Engineer: The target is a bacterial protein listed as dihydroorotate dehydrogenase: MDAEIRLVYVTTPDPDIARAIARDVVAGGLAACANILPGMESLYRWLGKLAQAAETVLILKCRAAGFAALAARVKALHPYDVPCIIALPVSDGTPDYLNWLVRESAGVAMPVDEETM

The starting nanobody is: EVQLVESGGRLVRTGGSLRLSCAASGRTDDIRAMGWFRQAPGKEREVVAAINVRKGIPWHADFVKGRFTISRDNAKNTVYLQMNSLKPEDTAVYYCAASSAGTAHIEEYEYWGQGTQVTVSS

The predicted pose of the binder on its target:
Amino acid sequence: MDAEIRLVYVTTPDPDIARAIARDVVAGGLAACANILPGMESLYRWLGKLAQAAETVLILKCRAAGFAALAARVKALHPYDVPCIIALPVSDGTPDYLNWLVRESAGVAMPVDEETM
Amino acid sequence: EVQLVESGGRLVRTGGSLRLSCAASGRTDDIRAMGWFRQAPGKEREVVAAINVRKGIPWHADFVKGRFTISRDNAKNTVYLQMNSLKPEDTAVYYCAASSAGTAHIEEYEYWGQGTQVTVSS
């Protein structure tokens, strides 16, 4: 299947923020899955200085057509005003997995069965 | 220029509670985040918690989760750090800080208070 898929790279200040975003966007069908990789170190330029932070990588996989909605939701939940949210095109993958990604990122929300807790 | 004034640091016993306050004044229109940092003797300054001033979304470092809570009073340009279940390891000078950066990464904080000492006795 040649569906257009995006691998979406997001950085967050810690794994709990990544988990909260991941739960929301996966349950909402905006992303099919999330991978959360703690222990990342960011190095970057800021006001003429080399800056450093310990952060978490959140990887999301979605349809290309759904990226704008996914990115908007990630931004709304993210503690940074201008968070890192970028997408890479997926040029290839195993057909069964790509078909699964397309089905599970159609924007159809899951029933919330833990709401009454 | 932005001025930050901390208050509330004092000596407390292990297991005790303390609330720190930080009032921001001056040219605060461009501030996007406020937070609390701490520095123990011989250690590097480290982030404790931060809050996005536009979204109201807080963030807490792992070593304080479940114990410390950052909050903000938008009307007063004031942030608070409620510190519960204090441990001797929490002994440090606590600094309020603010950032005008859109990303608000923890090293993008430009404005700093003078610090308030928190001492937790065993």
């Amino acid at each position: 299947m040649d569906a257009e898929i995006r691998l979406v790279y997001v950085t967050t200040p810690d794994p709990d923020i990544a988990r909260a975003i991941a739960r929301d966007v996966v349950a909402g069908g905006l992303a099919a899955c999330a991978n959360i990789l703690p222990g990342m170190e960011s190095l970057y330029r800021w006001l003429g200085k080399l800056a450093q932070a310990a952060e978490t990588v959140l990887i999301l996989k979605c349809r290309a057509a759904g990226f704008a909605a996914l990115a908007a939701r990630v931004k709304a939940l993210h503690p940074y005003d201008v968070p890192c949210i970028i997408a890479l095109p997926v040029s290839d993958g195993t057909p069964d997995y790509l078909n699964w990604l397309v089905r599970e990122s159609a924007g159809v929300a899951m029933p919330v069965d833990e709401e009454t807790m | 220029e932005v001025q930050l004034v901390e208050s509330g640091g004092r000596l407390v016993r292990t297991g005790g509670s303390l609330r720190l306050s930080c009032a921001a004044s001056g040219r605060t229109d461009d501030i996007r985040a406020m937070g609390w940092f701490r520095q123990a003797p011989g250690k590097e300054r480290e982030v404790v918690a931060a809050i996005n001033v536009r979204k109201g979304i807080p963030w807490h470092a792992d070593f304080v989760k479940g114990r410390f809570t950052i909050s903000r009073d938008n009307a007063k340009n004031t942030v608070y750090l409620q510190m519960n279940s204090l441990k001797p390891e929490d002994t440090a000078v606590y600094y309020c800080a603010a950032s005008s950066a859109g990303t608000a990464h923890i090293e993008e904080y430009e404005y700093w208070g003078q610090g308030t000492q928190v001492t937790v006795s065993s």

Where do they meet?

Analyst: Numbering each chain sequentially, without an antibody scheme, binder R32 in CDR1 and N52 and R54 in CDR2 converge on target D81, in the loop spanning H78 to V82. CDR2 also reaches target P13, D14 and I17, while CDR3 covers the strands bearing Y44 and W46. All structures and outcomes here are computed predictions, not measurements.

Engineer: Does binding go down with R54H and K55S together?

Analyst: Yes, predicted binding drops sharply. Binder R54 forms a salt bridge with target D81, and K55 hydrogen-bonds to the backbone of target K75, H78 and Y80. The mutant has no reliable pose, and either change could be responsible.

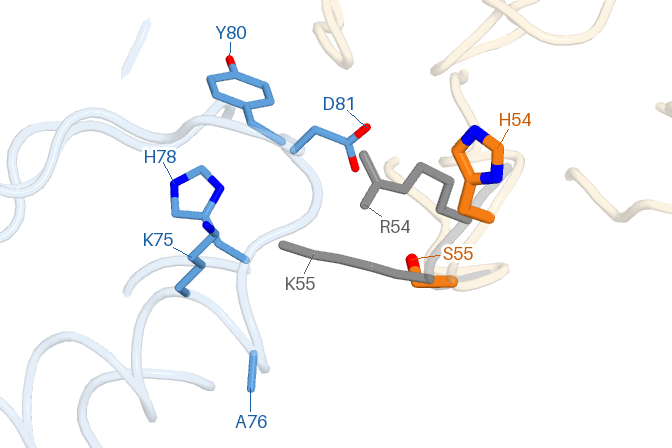
R54H and K55S overlaid on the baseline pose, with old side chains gray, new ones orange, and target K75, H78, Y80 and D81 blue. Here and below, any dashes link polar atoms that lie close in one sampled model; the text follows the consensus of the predictions, so the two can differ.

Engineer: Is T103S an improvement?

Analyst: No, predicted binding is about level. In CDR3, threonine grazes target Y80 and serine rests against it, so the methyl group seems dispensable.

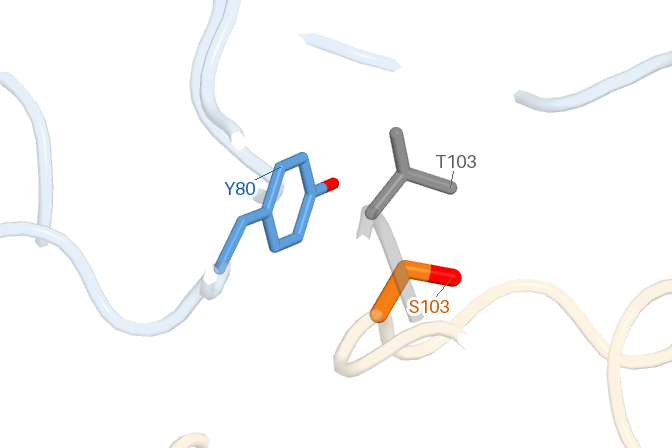
T103S beside target Y80, with the old binder overlaid on the new pose.

Engineer: What's the likely effect of T103D?

Analyst: Likely a large loss. The mutant cannot be placed with confidence. A carboxylate is costly to strip of water, which may make it a poor neighbour for target Y80.

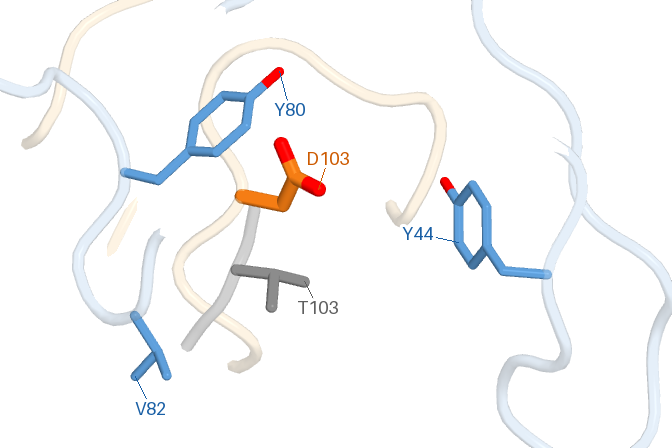
T103D overlaid on the baseline pose, near target Y44, Y80 and V82.

Engineer: Does E110S weaken binding?

Analyst: No, it is predicted to stay level. This CDR3 position gives up glancing contact with target W46 and L47. Elsewhere, backbone hydrogen bonds to target D81 and Q52 and packing on D14 disappear without evident cost.

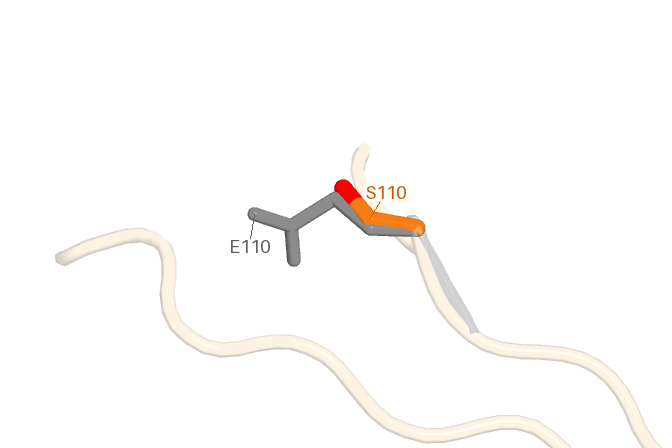
E110S, with the old binder overlaid on the new pose and no target residue close enough to draw.

Engineer: Does K55R improve on the baseline?

Analyst: No, it is a large predicted regression, with no dependable pose. Arginine keeps the charge, so lysine's compact ammonium tip probably fits the target's backbone carbonyls in a way the broad guanidinium cannot.

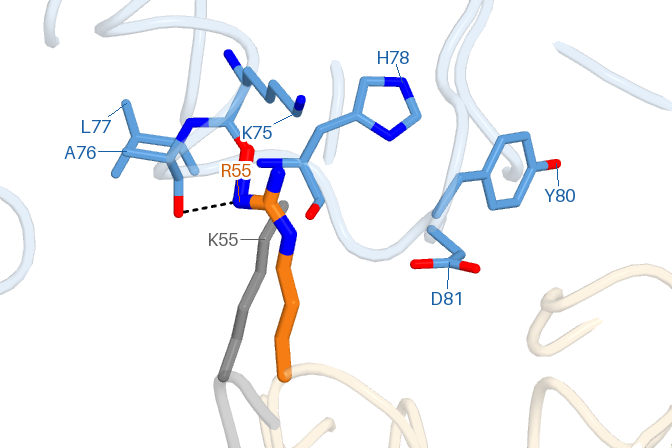
K55R near target K75, H78 and Y80.

Engineer: What should I expect from G102P with E108L?

Analyst: Likely no real change. In CDR3, proline shifts the backbone hydrogen bond from target D81 to V82 and packs there. Leucine keeps glutamate's contacts with target Y44 and W46 and adds A51, while binder E107 loses its hold on A51 and Q52. These trades may cancel, and the baseline stays.

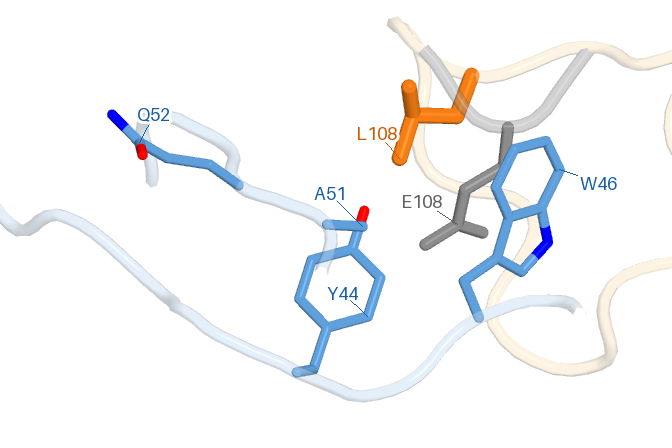
E108L among target Y44, W46 and A51, with the old binder overlaid on the new pose.

Engineer: Does binding fall with A101I?

Analyst: No, predicted binding rises, making this the baseline. Alanine in CDR3 touches target W46, whereas isoleucine lies against D81. Binder G102 gains a hydrogen bond to D81, though R32 stops packing there, and binder D62 no longer sits near the like charges of target D14 and D16. The larger side chain may seat the loop better.

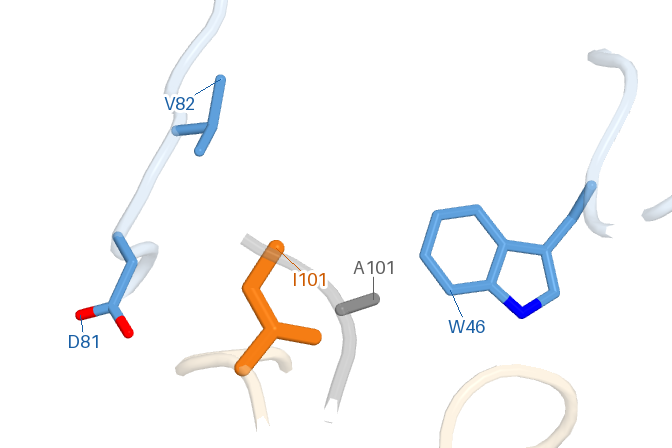
A101I among target W46, D81 and V82.

Engineer: Is K55D an improvement?

Analyst: No, a severe regression is predicted, and the pose is uncertain. Aspartate cannot donate lysine's hydrogen bonds and probably repels the target's carbonyl oxygens.

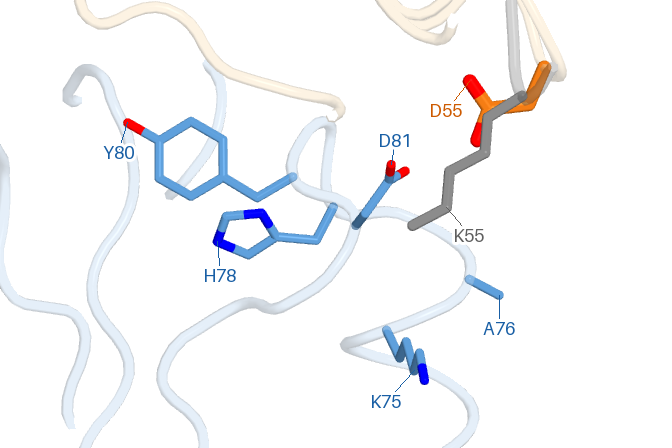
K55D near target K75, H78, Y80 and D81.

Engineer: What's the likely effect of W59P?

Analyst: Likely a large loss, with no trustworthy pose. This CDR2 tryptophan covers target P13 and D14 and hydrogen-bonds to D14. Proline has neither the broad ring nor the donor, and may also distort the backbone.

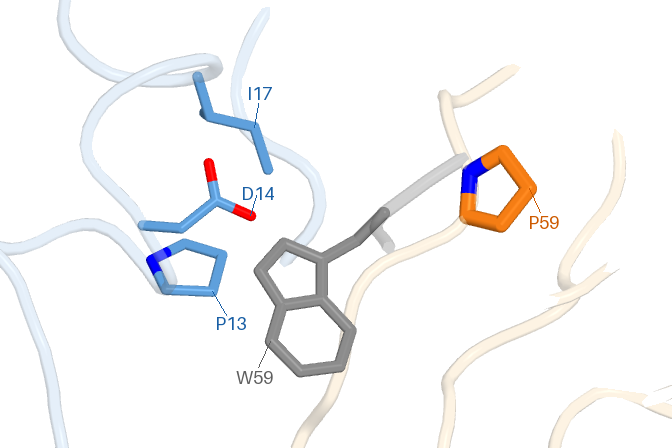
W59P beside target P13, D14 and I17.

Engineer: Do D29S and H105I together lower binding?

Analyst: No, predicted binding goes up, and both join the baseline. Position 29 in CDR1 makes no lasting contact either way. In CDR3, isoleucine retains histidine's packing on target Y44, A53 and Y80 while dropping hydrogen bonds to Y44, E55 and Y80. Nonpolar contact may suffice there, but neither change can be credited alone.

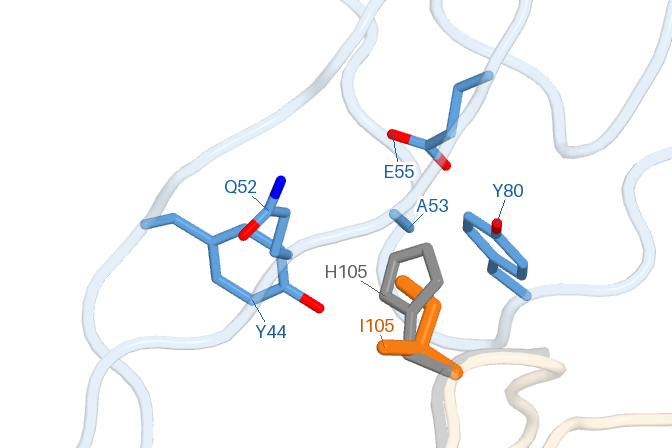
H105I among target Y44, A53, E55 and Y80.

Engineer: Does I101T represent an improvement?

Analyst: No, it is a major predicted regression. Isoleucine now nestles against target D81 and V82, while the mutant finds no convincing pose. Since the smaller alanine does support a pose, threonine's polar hydroxyl may matter more than its size.

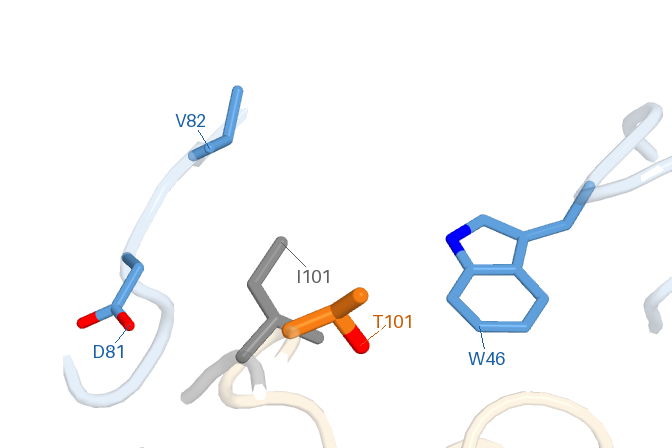
I101T overlaid on the baseline pose, near target W46, D81 and V82.

Engineer: What is A104V likely to do?

Analyst: Likely a gain in binding, and it is carried forward. Alanine in CDR3 only brushes target Y80, whereas valine packs against it, although binder I105 loses that contact. The added methyl groups plausibly cover the ring better.

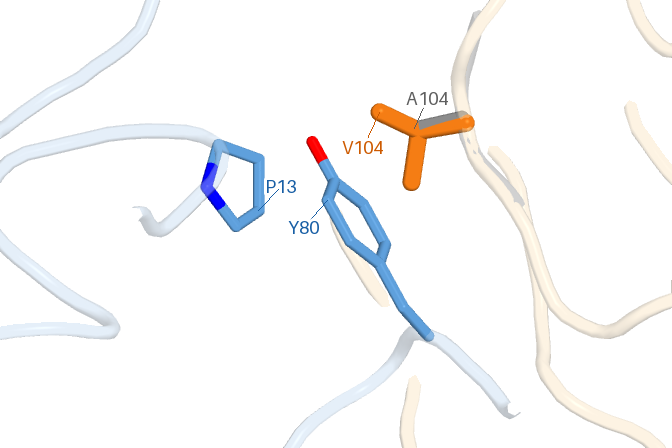
A104V beside target P13 and Y80.

Engineer: Does binding go down after E110D?

Analyst: No, it is expected to hold level. Neither acid keeps steady contact with the target, which may be why shortening it matters little.

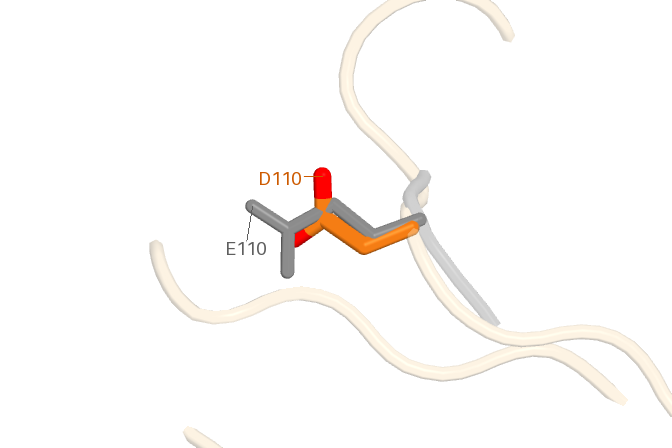
E110D, with no target residue close enough to draw.

Engineer: Is I105P with E108Y better?

Analyst: No, it is a predicted regression. Proline keeps target A53 but loses Y44. Tyrosine still lies against target Y44 and W46, without glutamate's hydrogen bond to Y44. Binder I101 also leaves target V82, and binder D62 again approaches target D14 and D16. The two changes' shares cannot be separated.

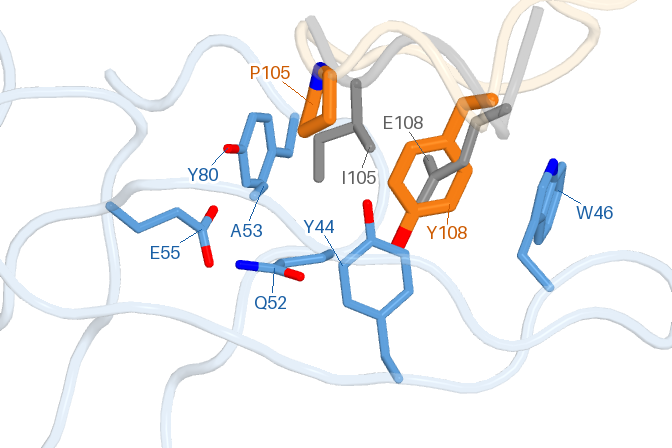
I105P and E108Y among target Y44, W46, A53 and Y80.

Engineer: What's the likely effect of P58W?

Analyst: Likely a large loss, leaving no reliable pose. This CDR2 proline scarcely reaches target I17, so contacts don't explain it. Its rigidity may help position binder I57 and W59.

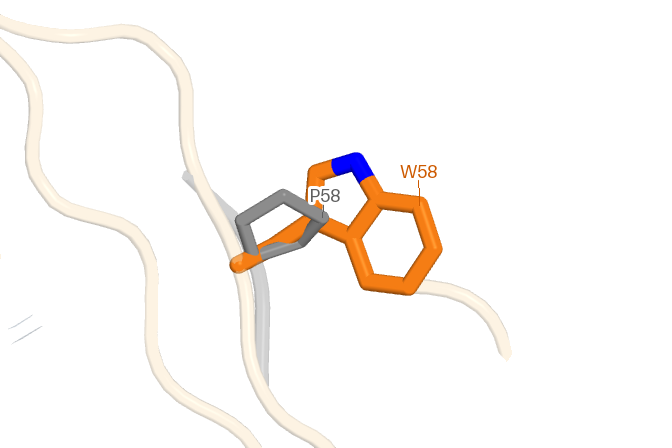
P58W overlaid on the baseline pose, with no target residue close enough to draw.

Engineer: Does K55F reduce binding?

Analyst: Yes, predicted binding falls steeply, and no pose is credible. Phenylalanine's ring has no donor to replace lysine's hydrogen bonds to the target backbone.

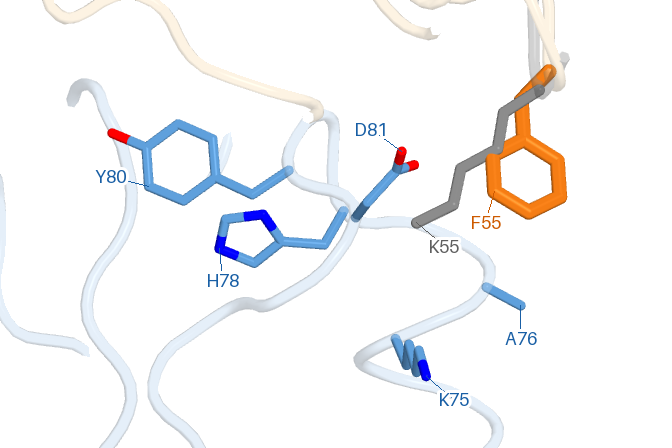
K55F overlaid on the baseline pose, near target K75, H78 and Y80.

Engineer: Is T103K an improvement?

Analyst: No, it is a large predicted regression. Threonine skims target P79 and Y80, while lysine presses on Y44 and Y80. Binder N52 and I105 gain packing, but I101 loses target D81 and V82, and W59 stops packing on D14. Given the serine and aspartate results, this position seems to need something small and uncharged.

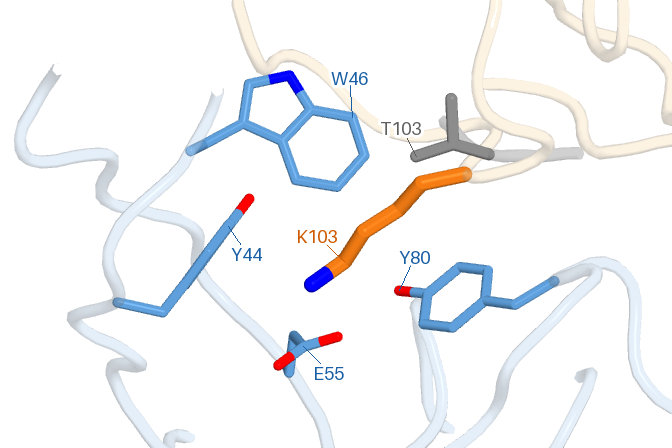
T103K among target Y44, W46, E55 and Y80.

Engineer: Which design ranks best overall?

Analyst: The one carrying D29S, A101I, A104V and H105I: EVQLVESGGRLVRTGGSLRLSCAASGRTSDIRAMGWFRQAPGKEREVVAAINVRKGIPWHADFVKGRFTISRDNAKNTVYLQMNSLKPEDTAVYYCAASSIGTVIIEEYEYWGQGTQVTVSS

It ranks far above the start, and its predicted interface is moderately confident.

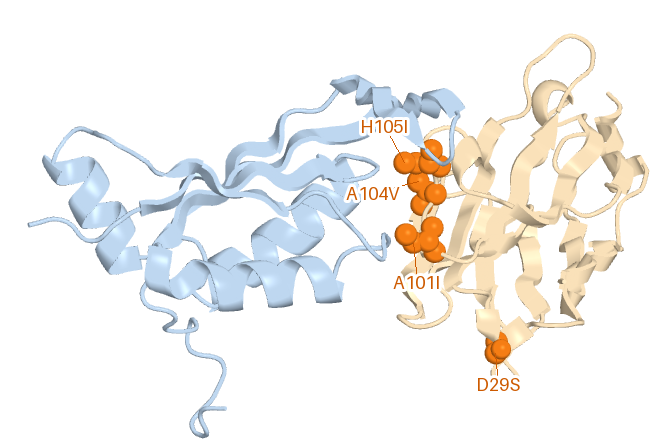
The final complex, with the target pale blue, the binder pale orange, and side chains that differ from the start as orange spheres.

Engineer: What does this target want from a binder?

Analyst: The predictions favor a polar grip on the target's H78 to V82 loop. Binder K55 bonds to its backbone, and R32, N52 and the G102 backbone hold D81. Nonpolar packing surrounds this: binder I57 on target L77 to P79, I101 on W46, D81 and V82, V104 on Y80, and I105 on Y44 and A53. On the flanks, binder W59 covers target P13, D14 and I17, K65 pairs with D14 and D16, and E108 meets Y44 and W46.

They favor keeping binder K55, P58 and W59, a branched hydrocarbon at 101 and 104, and a small neutral residue at 103, while 110 is tolerant. They disfavor threonine at 101, either charge at 103, I105P combined with E108Y, and replacing K55, even with arginine.